# Mutating a nanobody against a Microviridae nonstructural protein

The surface this nanobody covers combines a helical face, a stretch of strands rich in hydrophobic side chains, and nearby loops bearing polar and charged groups. It belongs to a nonstructural protein from unclassified Microviridae, and the sequence may represent just one domain. All structures here are generated by modelling, and every effect on binding is a prediction drawn from them, not a measurement.

Target: MMMQIFAVRDSAVEGFMQPFFSFSRAAAVRSLTEAVNDPKHEFFKHASYYALYHLGAFDDANGTIIPLQSGLPEPIISCSDLLNKA

Starting nanobody: QVQLQESGGGLVQAGGSLRLSCAASGRTVDNYNMGWFRQAPGKEREFVAAIIGGVGSTNYADSVKGRFTISRDNAKNTVYLQMNSLKPEDTAVYYCAAKDIFSRSPTYDYWGQGTQVTVSS

Predicted structure:
Amino acid sequence: MMMQIFAVRDSAVEGFMQPFFSFSRAAAVRSLTEAVNDPKHEFFKHASYYALYHLGAFDDANGTIIPLQSGLPEPIISCSDLLNKA
Amino acid sequence: QVQLQESGGGLVQAGGSLRLSCAASGRTVDNYNMGWFRQAPGKEREFVAAIIGGVGSTNYADSVKGRFTISRDNAKNTVYLQMNSLKPEDTAVYYCAAKDIFSRSPTYDYWGQGTQVTVSS
Repeated sequence: MMMQIFAVRDSAVEGFMQPFFSFSRAAAVRSLTEAVNDPKHEFFKHASYYALYHLGAFDDANGTIIPLQSGLPEPIISCSDLLNKA
Repeated sequence: QVQLQESGGGLVQAGGSLRLSCAASGRTVDNYNMGWFRQAPGKEREFVAAIIGGVGSTNYADSVKGRFTISRDNAKNTVYLQMNSLKPEDTAVYYCAAKDIFSRSPTYDYWGQGTQVTVSS
């Protein structure tokens, strides 16, 4: 099965947080939206620092990591664009 | 932020079954790596089962593989532990725990209050 790999980039420290798996871009954005619209979450407090990236895929049938064609993380959306969408 | 409440514990005979529930309030359970832990009197808390956030891959302690099944229902915002073929050594307080997939913490951050499971011989 193909699992999509995502991570949030923190521009304040110029680095990526731990990656996570999701079935799709839409599912990842939904999960992120819930965090962004939680007033106690760091993503709510500093939304402009955080953006979601697509990193590639993982095939759990054979343990293969499949990079994006560009070989670079693909930006999806800034957390600031998700405020008030919960 | 998520609040967790376990239920479904009780007294059961060896060889029997129970299903534990962990009801969550706040963000959806698929935003968290969810786990079950247990602690018997005089022993350290031990890992039982986990279901990761997002895709929901599962992992089990060797002592429970083949007998216990972790699952989740995102619509009900609930995680379950189906416990079959119960043994007296499964007697413990069972805890539900959550770790935010967006957290930098290496450990589970949110814990329920626990539910007692007692398996009689």

Numbering is sequential along each chain, not by an antibody scheme. At the start, the binder's CDR1 lies along the target helix at Ser31, Glu34 and Ala35, CDR2 meets the strands around target Phe21, and CDR3 reaches both strands and helix. Each mutant is made from and compared with the template, the best design so far.

1. V55Q is computed to be unfavorable. Binder Val55, in CDR2, rests against target Met3, Phe21, Ser22 and Phe23. Glutamine keeps these neighbors, and a backbone-to-backbone hydrogen bond forms with Phe21. A flexible, polar side chain probably suits this largely hydrophobic patch less well than compact valine. The template is unchanged.

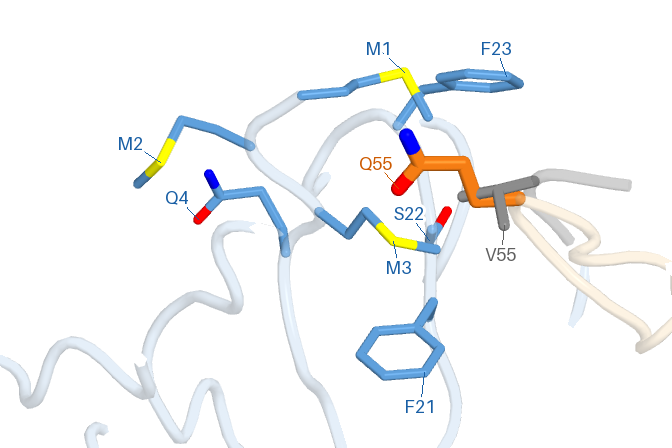
V55Q beside target Met3, Phe21, Ser22 and Phe23, with the old side chain gray, the new one orange and target residues blue, as in all close-ups. In every panel, a dashed line is a polar contact in that particular model; the text counts only contacts that most of the models share.

2. With F102Y, predicted binding is much weaker. Binder Phe102, in CDR3, sits among target Val8 and Phe20 on the strands and Ser31, Leu32, Ala35 and Phe43 on the helical side. Tyrosine hydrogen-bonds to Ser31 and keeps the other partners, but the pose shifts and binder Arg104 loses its salt bridge to target Glu42. This mostly nonpolar pocket seems to accommodate an added hydroxyl poorly, so phenylalanine stays.

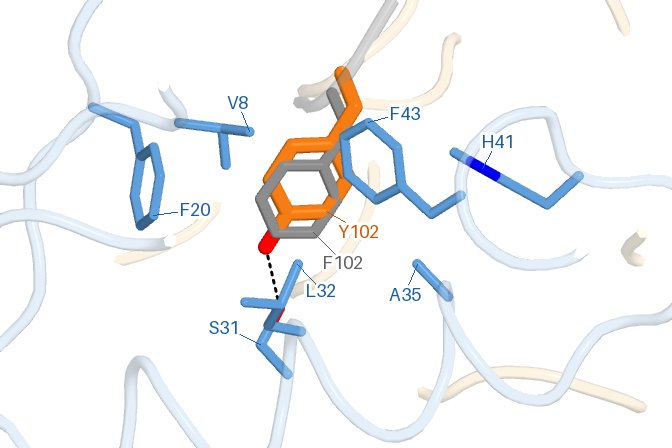
F102Y among target Val8, Phe20, Ser31, Leu32, Ala35 and Phe43.

3. The modelled interface deteriorates sharply with R27K. In CDR1, Arg27 lies against target Glu34 and Ala35. Lysine keeps Glu34, leaves Ala35 and forms a salt bridge with target Asp38. Binder Asn31 gains hydrogen bonds to target Ser31 and Glu34, while binder Gln1 loses its backbone hydrogen bond to Asp38. Arginine's broad guanidinium group may cover the helix better, although the contacts hardly account for so large a drop. Arg27 is retained.

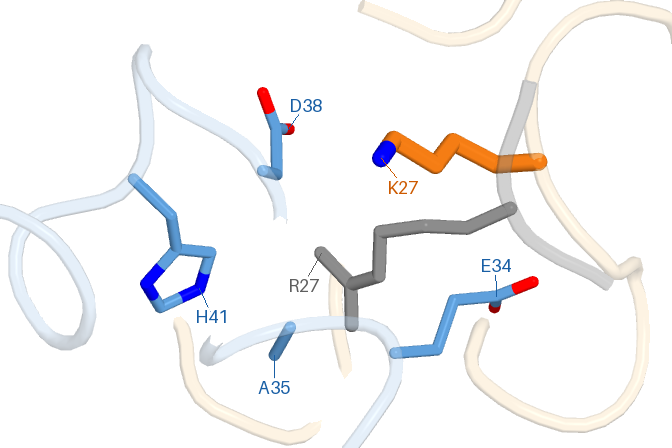
R27K near target Glu34, Ala35 and Asp38.

4. V29I has a negative predicted effect. Neither valine nor isoleucine at this CDR1 position makes lasting contact with the target. Elsewhere, binder Arg27 gains salt bridges to target Glu34 and Asp38, and binder Asn31 a hydrogen bond to target Ser31. These gains do not explain the result; the extra bulk may disturb the loop's own packing. The mutation is dropped.

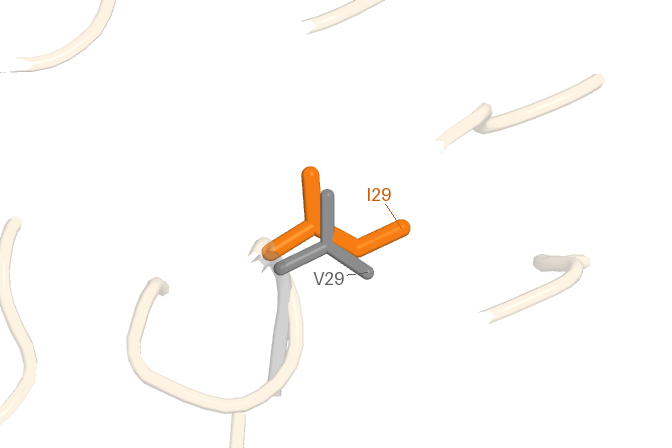
V29I, with no target residue near enough to draw.

5. R104Y is predicted to be helpful. Arg104, in CDR3, forms salt bridges with target Asp10 and Glu42 and leans on Met17. Tyrosine gives up the salt bridges, but hydrogen-bonds to Asp10 and lies against both Asp10 and Met17. Exposed ion pairs often yield little once desolvation is paid for, and a rigid ring plausibly covers the methionine better while still offering the aspartate a donor. Tyr104 enters the template.

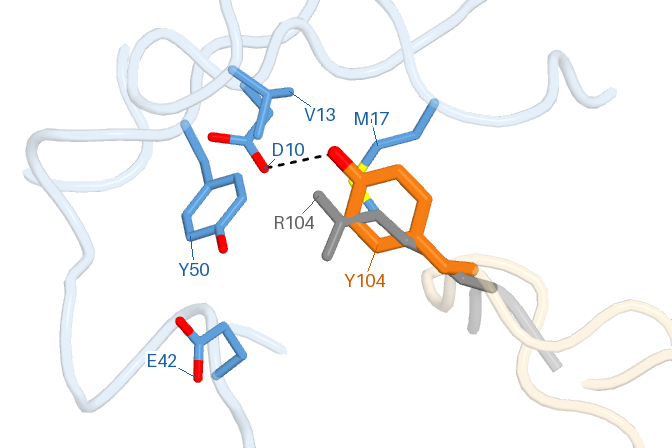
R104Y with target Asp10, Met17 and Glu42.

6. G54L is predicted to be harmless, with no clear benefit. Gly54, in CDR2, only grazes target Phe21, whereas leucine reaches target Phe20, Ser22 and Ser31. Binder Asp30 also gains a salt bridge to target Arg30, and binder Asn31 a hydrogen bond to target Ser31. The added contact may be offset by the cost of fitting a side chain where there was none. The template keeps Gly54.

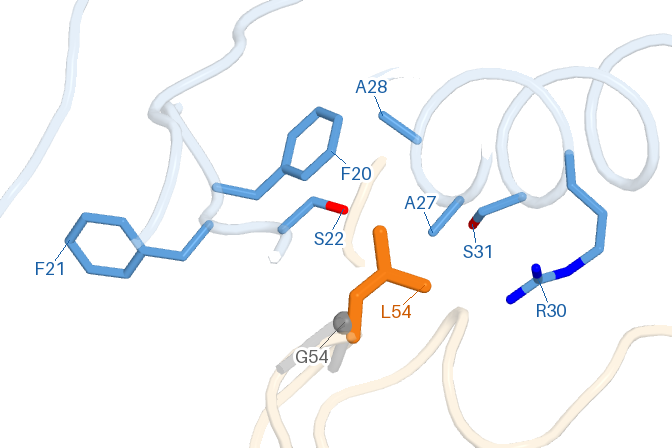
G54L between target Phe20, Phe21, Ser22 and Ser31.

7. F102V is computed to be strongly unfavorable. In the current template, Phe102 fills its pocket and also makes a backbone hydrogen bond to target His41. With valine, the modelling finds no reliable binding arrangement, so new contacts cannot be assigned. Valine is hydrophobic but presumably too short to span the space between strands and helix. Phe102 remains.

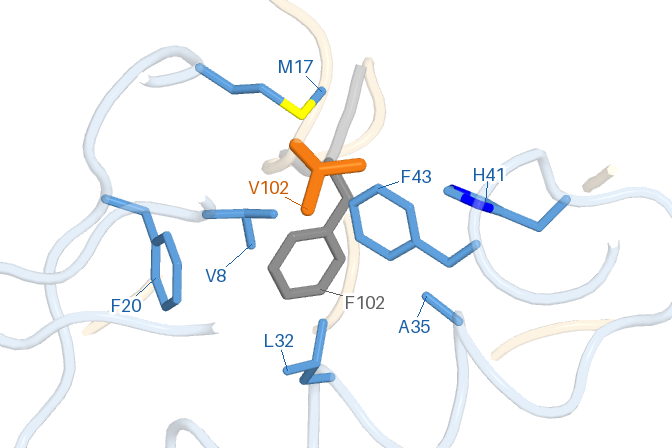
F102V laid onto the template's pose, among target Val8, Phe20, Leu32, Ala35 and Phe43.

8. For I101P, the predicted effect is strongly negative. Both isoleucine and proline touch target Phe20 from CDR3, but in the mutant binder Val55 loses target Ser22 and Phe23. CDR1 trades Arg27's packing against target Asp38 for a salt bridge, and gains polar links from binder Asp30 to target Arg30 and from binder Asn31 to target Ser31. Proline's constrained backbone may distort the loop beside Phe102 and unseat CDR2. Isoleucine is kept.

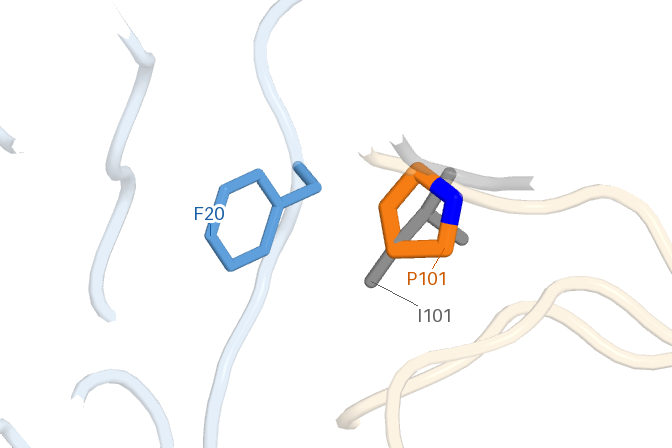
I101P against target Phe20.

9. Predicted binding is far weaker with D100R. Asp100, in CDR3, hydrogen-bonds to target His41, while the arginine mutant cannot be placed on the target with confidence. Replacing a short acceptor with a long, positive side chain likely removes that bond and may crowd the site. The template stands.

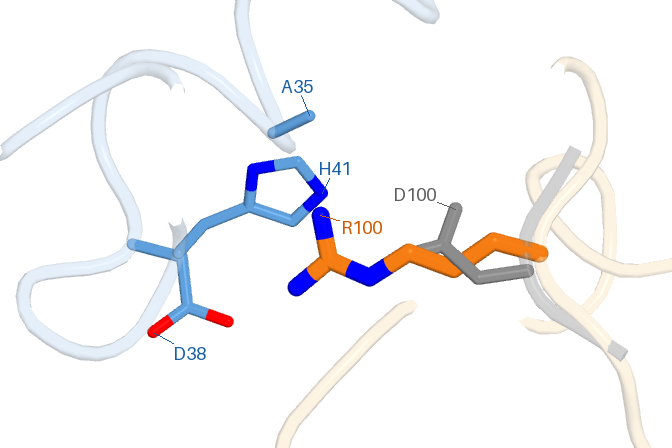
D100R laid onto the template's pose, near target Ala35, Asp38 and His41.

10. F102A makes the modelled interface deteriorate severely. Alanine holds none of phenylalanine's contacts in the target pocket, and the nanobody adopts a different pose. This suggests that the ring helps fix the orientation of the whole binder. The mutant is set aside.

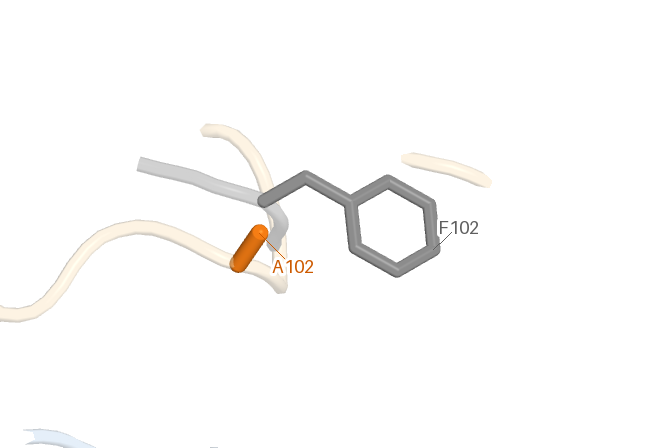
F102A with the template binder laid onto the new pose, and no target residue close enough to draw.

11. D100P is predicted to be very harmful. No trustworthy pose emerges for this mutant. Proline cannot reproduce the aspartate side chain's hydrogen bond to target His41, and it also restricts the CDR3 backbone. Loss of the acceptor is common to both substitutions here, which points to a role for that bond without proving it. Asp100 stays.

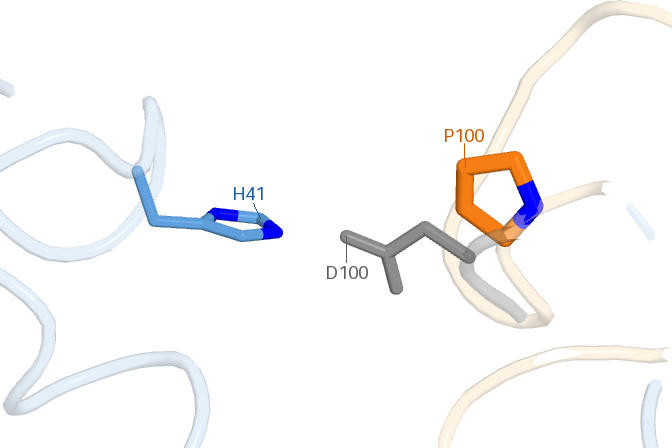
D100P beside target His41.

12. The modelled interface improves with N31G. Binder Asn31, in CDR1, presses against target Ser31, which glycine only brushes. Binder Asp30 gains a salt bridge to target Arg30, and binder Arg27 loses its packing against target Asp38. The same salt bridge appears in mutants that bring no benefit, so it is unlikely to be the whole explanation. Removing the side chain may relieve crowding or let the loop settle against the helix. Gly31 joins Tyr104 in the template.

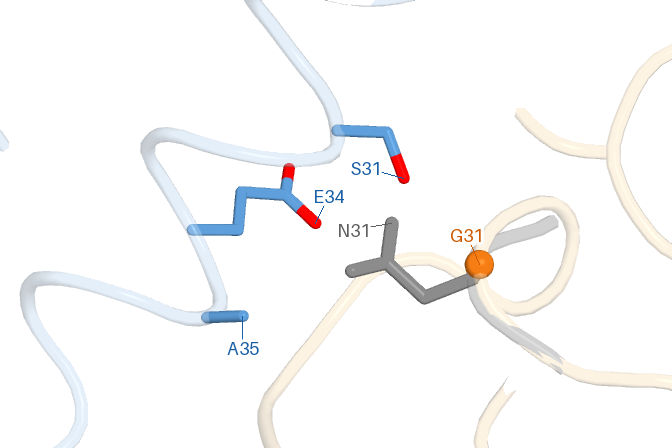
N31G facing target Ser31, Glu34 and Ala35.

13. G53R gives weaker predicted binding. Gly53, in CDR2, has only marginal contact with target Phe21. Arginine lies against target Phe20 and hydrogen-bonds to Ser22, Ser31 and the Phe21 backbone, while binder Arg27 gains salt bridges to target Glu34 and Asp38. However, the salt bridge from binder Asp30 to target Arg30 disappears. Binder Val55 also loses target Ser22 and the backbone hydrogen bond to Phe21 that it makes in this template. The bulky arginine appears to win contacts at its neighbors' expense, and it is not kept.

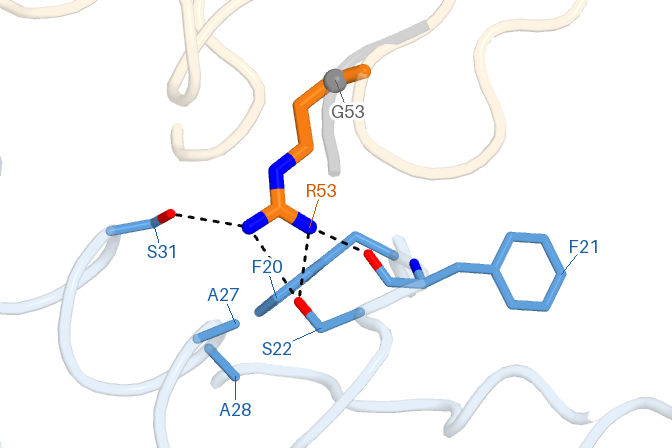
G53R among target Phe20, Phe21, Ser22 and Ser31.

14. The predicted effect of V55L is negative. Leucine meets the same target residues as valine, Met3, Phe21, Ser22 and Phe23, but the backbone hydrogen bond to Phe21 is lost. Since leucine is also hydrophobic, shape seems to matter here: short, β-branched valine may sit better alongside the strand. Val55 is retained.

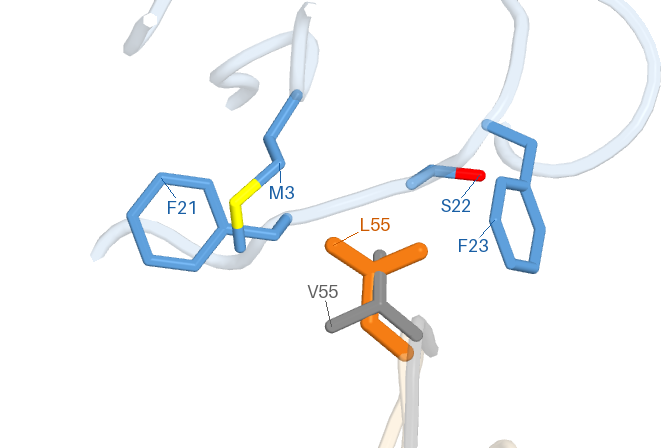
V55L against target Met3, Phe21, Ser22 and Phe23.

15. G54L, now made on the template containing Gly31, is computed to be favorable. In place of glycine's faint contact with target Phe21, leucine wedges between target Phe20 and Ser22 on the strand and Ala28 and Ser31 on the helix. Hydrogen bonds from the backbone of binder Val55 to target Phe21 and from that of binder Phe102 to target His41 are lost. Compared with mutant 6, the only sequence difference is N31G, and the leucine now reaches Ala28. Removing the asparagine plausibly leaves room for it to seat more fully. Leu54 is carried forward.

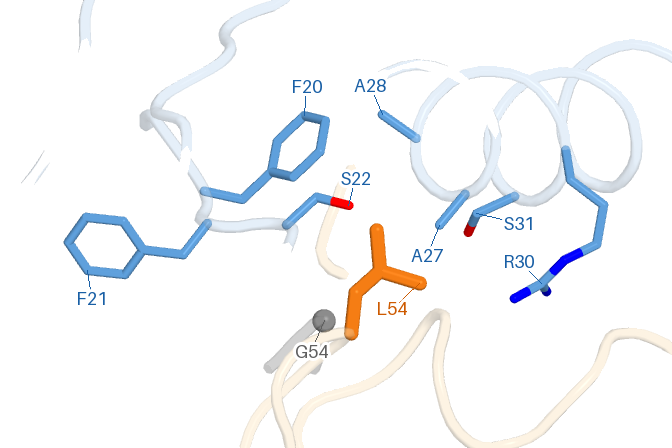
G54L between target Phe20, Ser22, Ala28 and Ser31.

16. With F102P, predicted binding is much weaker. Phenylalanine still occupies the pocket lined by target Val8, Phe20, Ser31, Leu32, Ala35 and Phe43, whereas the proline mutant has no dependable placement. Like valine and alanine, proline probably leaves too much of that space empty, and it may also bend the loop. The template is unchanged.

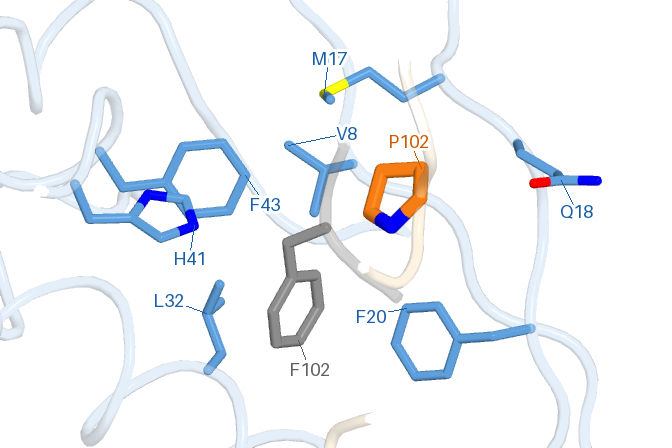
F102P laid onto the template's pose, near target Val8, Phe20, Leu32 and Phe43.

17. V55L, repeated beside Leu54, is predicted to be harmful. Both side chains again contact target Met3, Phe21, Ser22 and Phe23, so the contacts alone do not explain the difference. This template already lacks the backbone bond to Phe21, which makes side-chain shape the likelier reason in both leucine mutants. Valine stays.

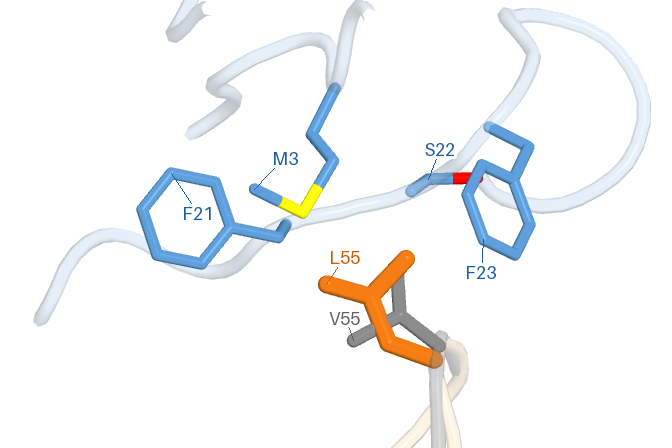
V55L in the Leu54 template, with target Met3, Phe21, Ser22 and Phe23.

The best design overall is N31G/G54L/R104Y. Its predicted binding is much stronger than that of the starting nanobody, and its interface is modelled with confidence.

Final nanobody: QVQLQESGGGLVQAGGSLRLSCAASGRTVDGYNMGWFRQAPGKEREFVAAIIGLVGSTNYADSVKGRFTISRDNAKNTVYLQMNSLKPEDTAVYYCAAKDIFSYSPTYDYWGQGTQVTVSS

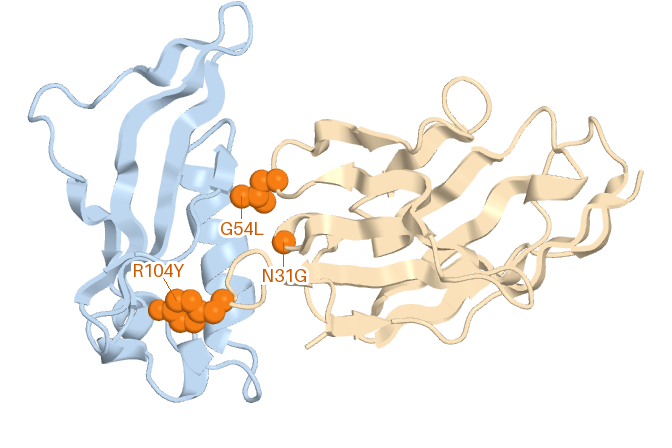
The whole final complex, with the target pale blue, the binder pale orange and the side chains that differ from the start as orange spheres.

For this target, the predictions favor a hydrophobic center built on binder Phe102, in the pocket formed by target Val8, Phe20, Leu32, Ala35 and Phe43. Binder Ile101 and Leu54 add cover over target Phe20, with the leucine paying off when binder position 31 is glycine. Compact Val55 suits the patch around target Met3, Phe21 and Phe23, and Tyr104 offers a ring to target Met17 and a hydroxyl to Asp10.

Around this center, the models favor keeping binder Asp100 as an acceptor for target His41 and Arg27 along target Glu34 and Ala35. The final model also links binder Gln1, Thr28 and Asp30 to target Asp38, Glu34 and Arg30, respectively, though no mutant tests these positions. The predictions argue against shrinking or hydroxylating Phe102, placing proline at binder positions 100 to 102, putting arginine at 53 or 100, and enlarging Val29 or Val55. Above all, they favor side chains that fit without displacing their neighbors, since extra hydrogen bonds and salt bridges often accompany weaker predicted binding.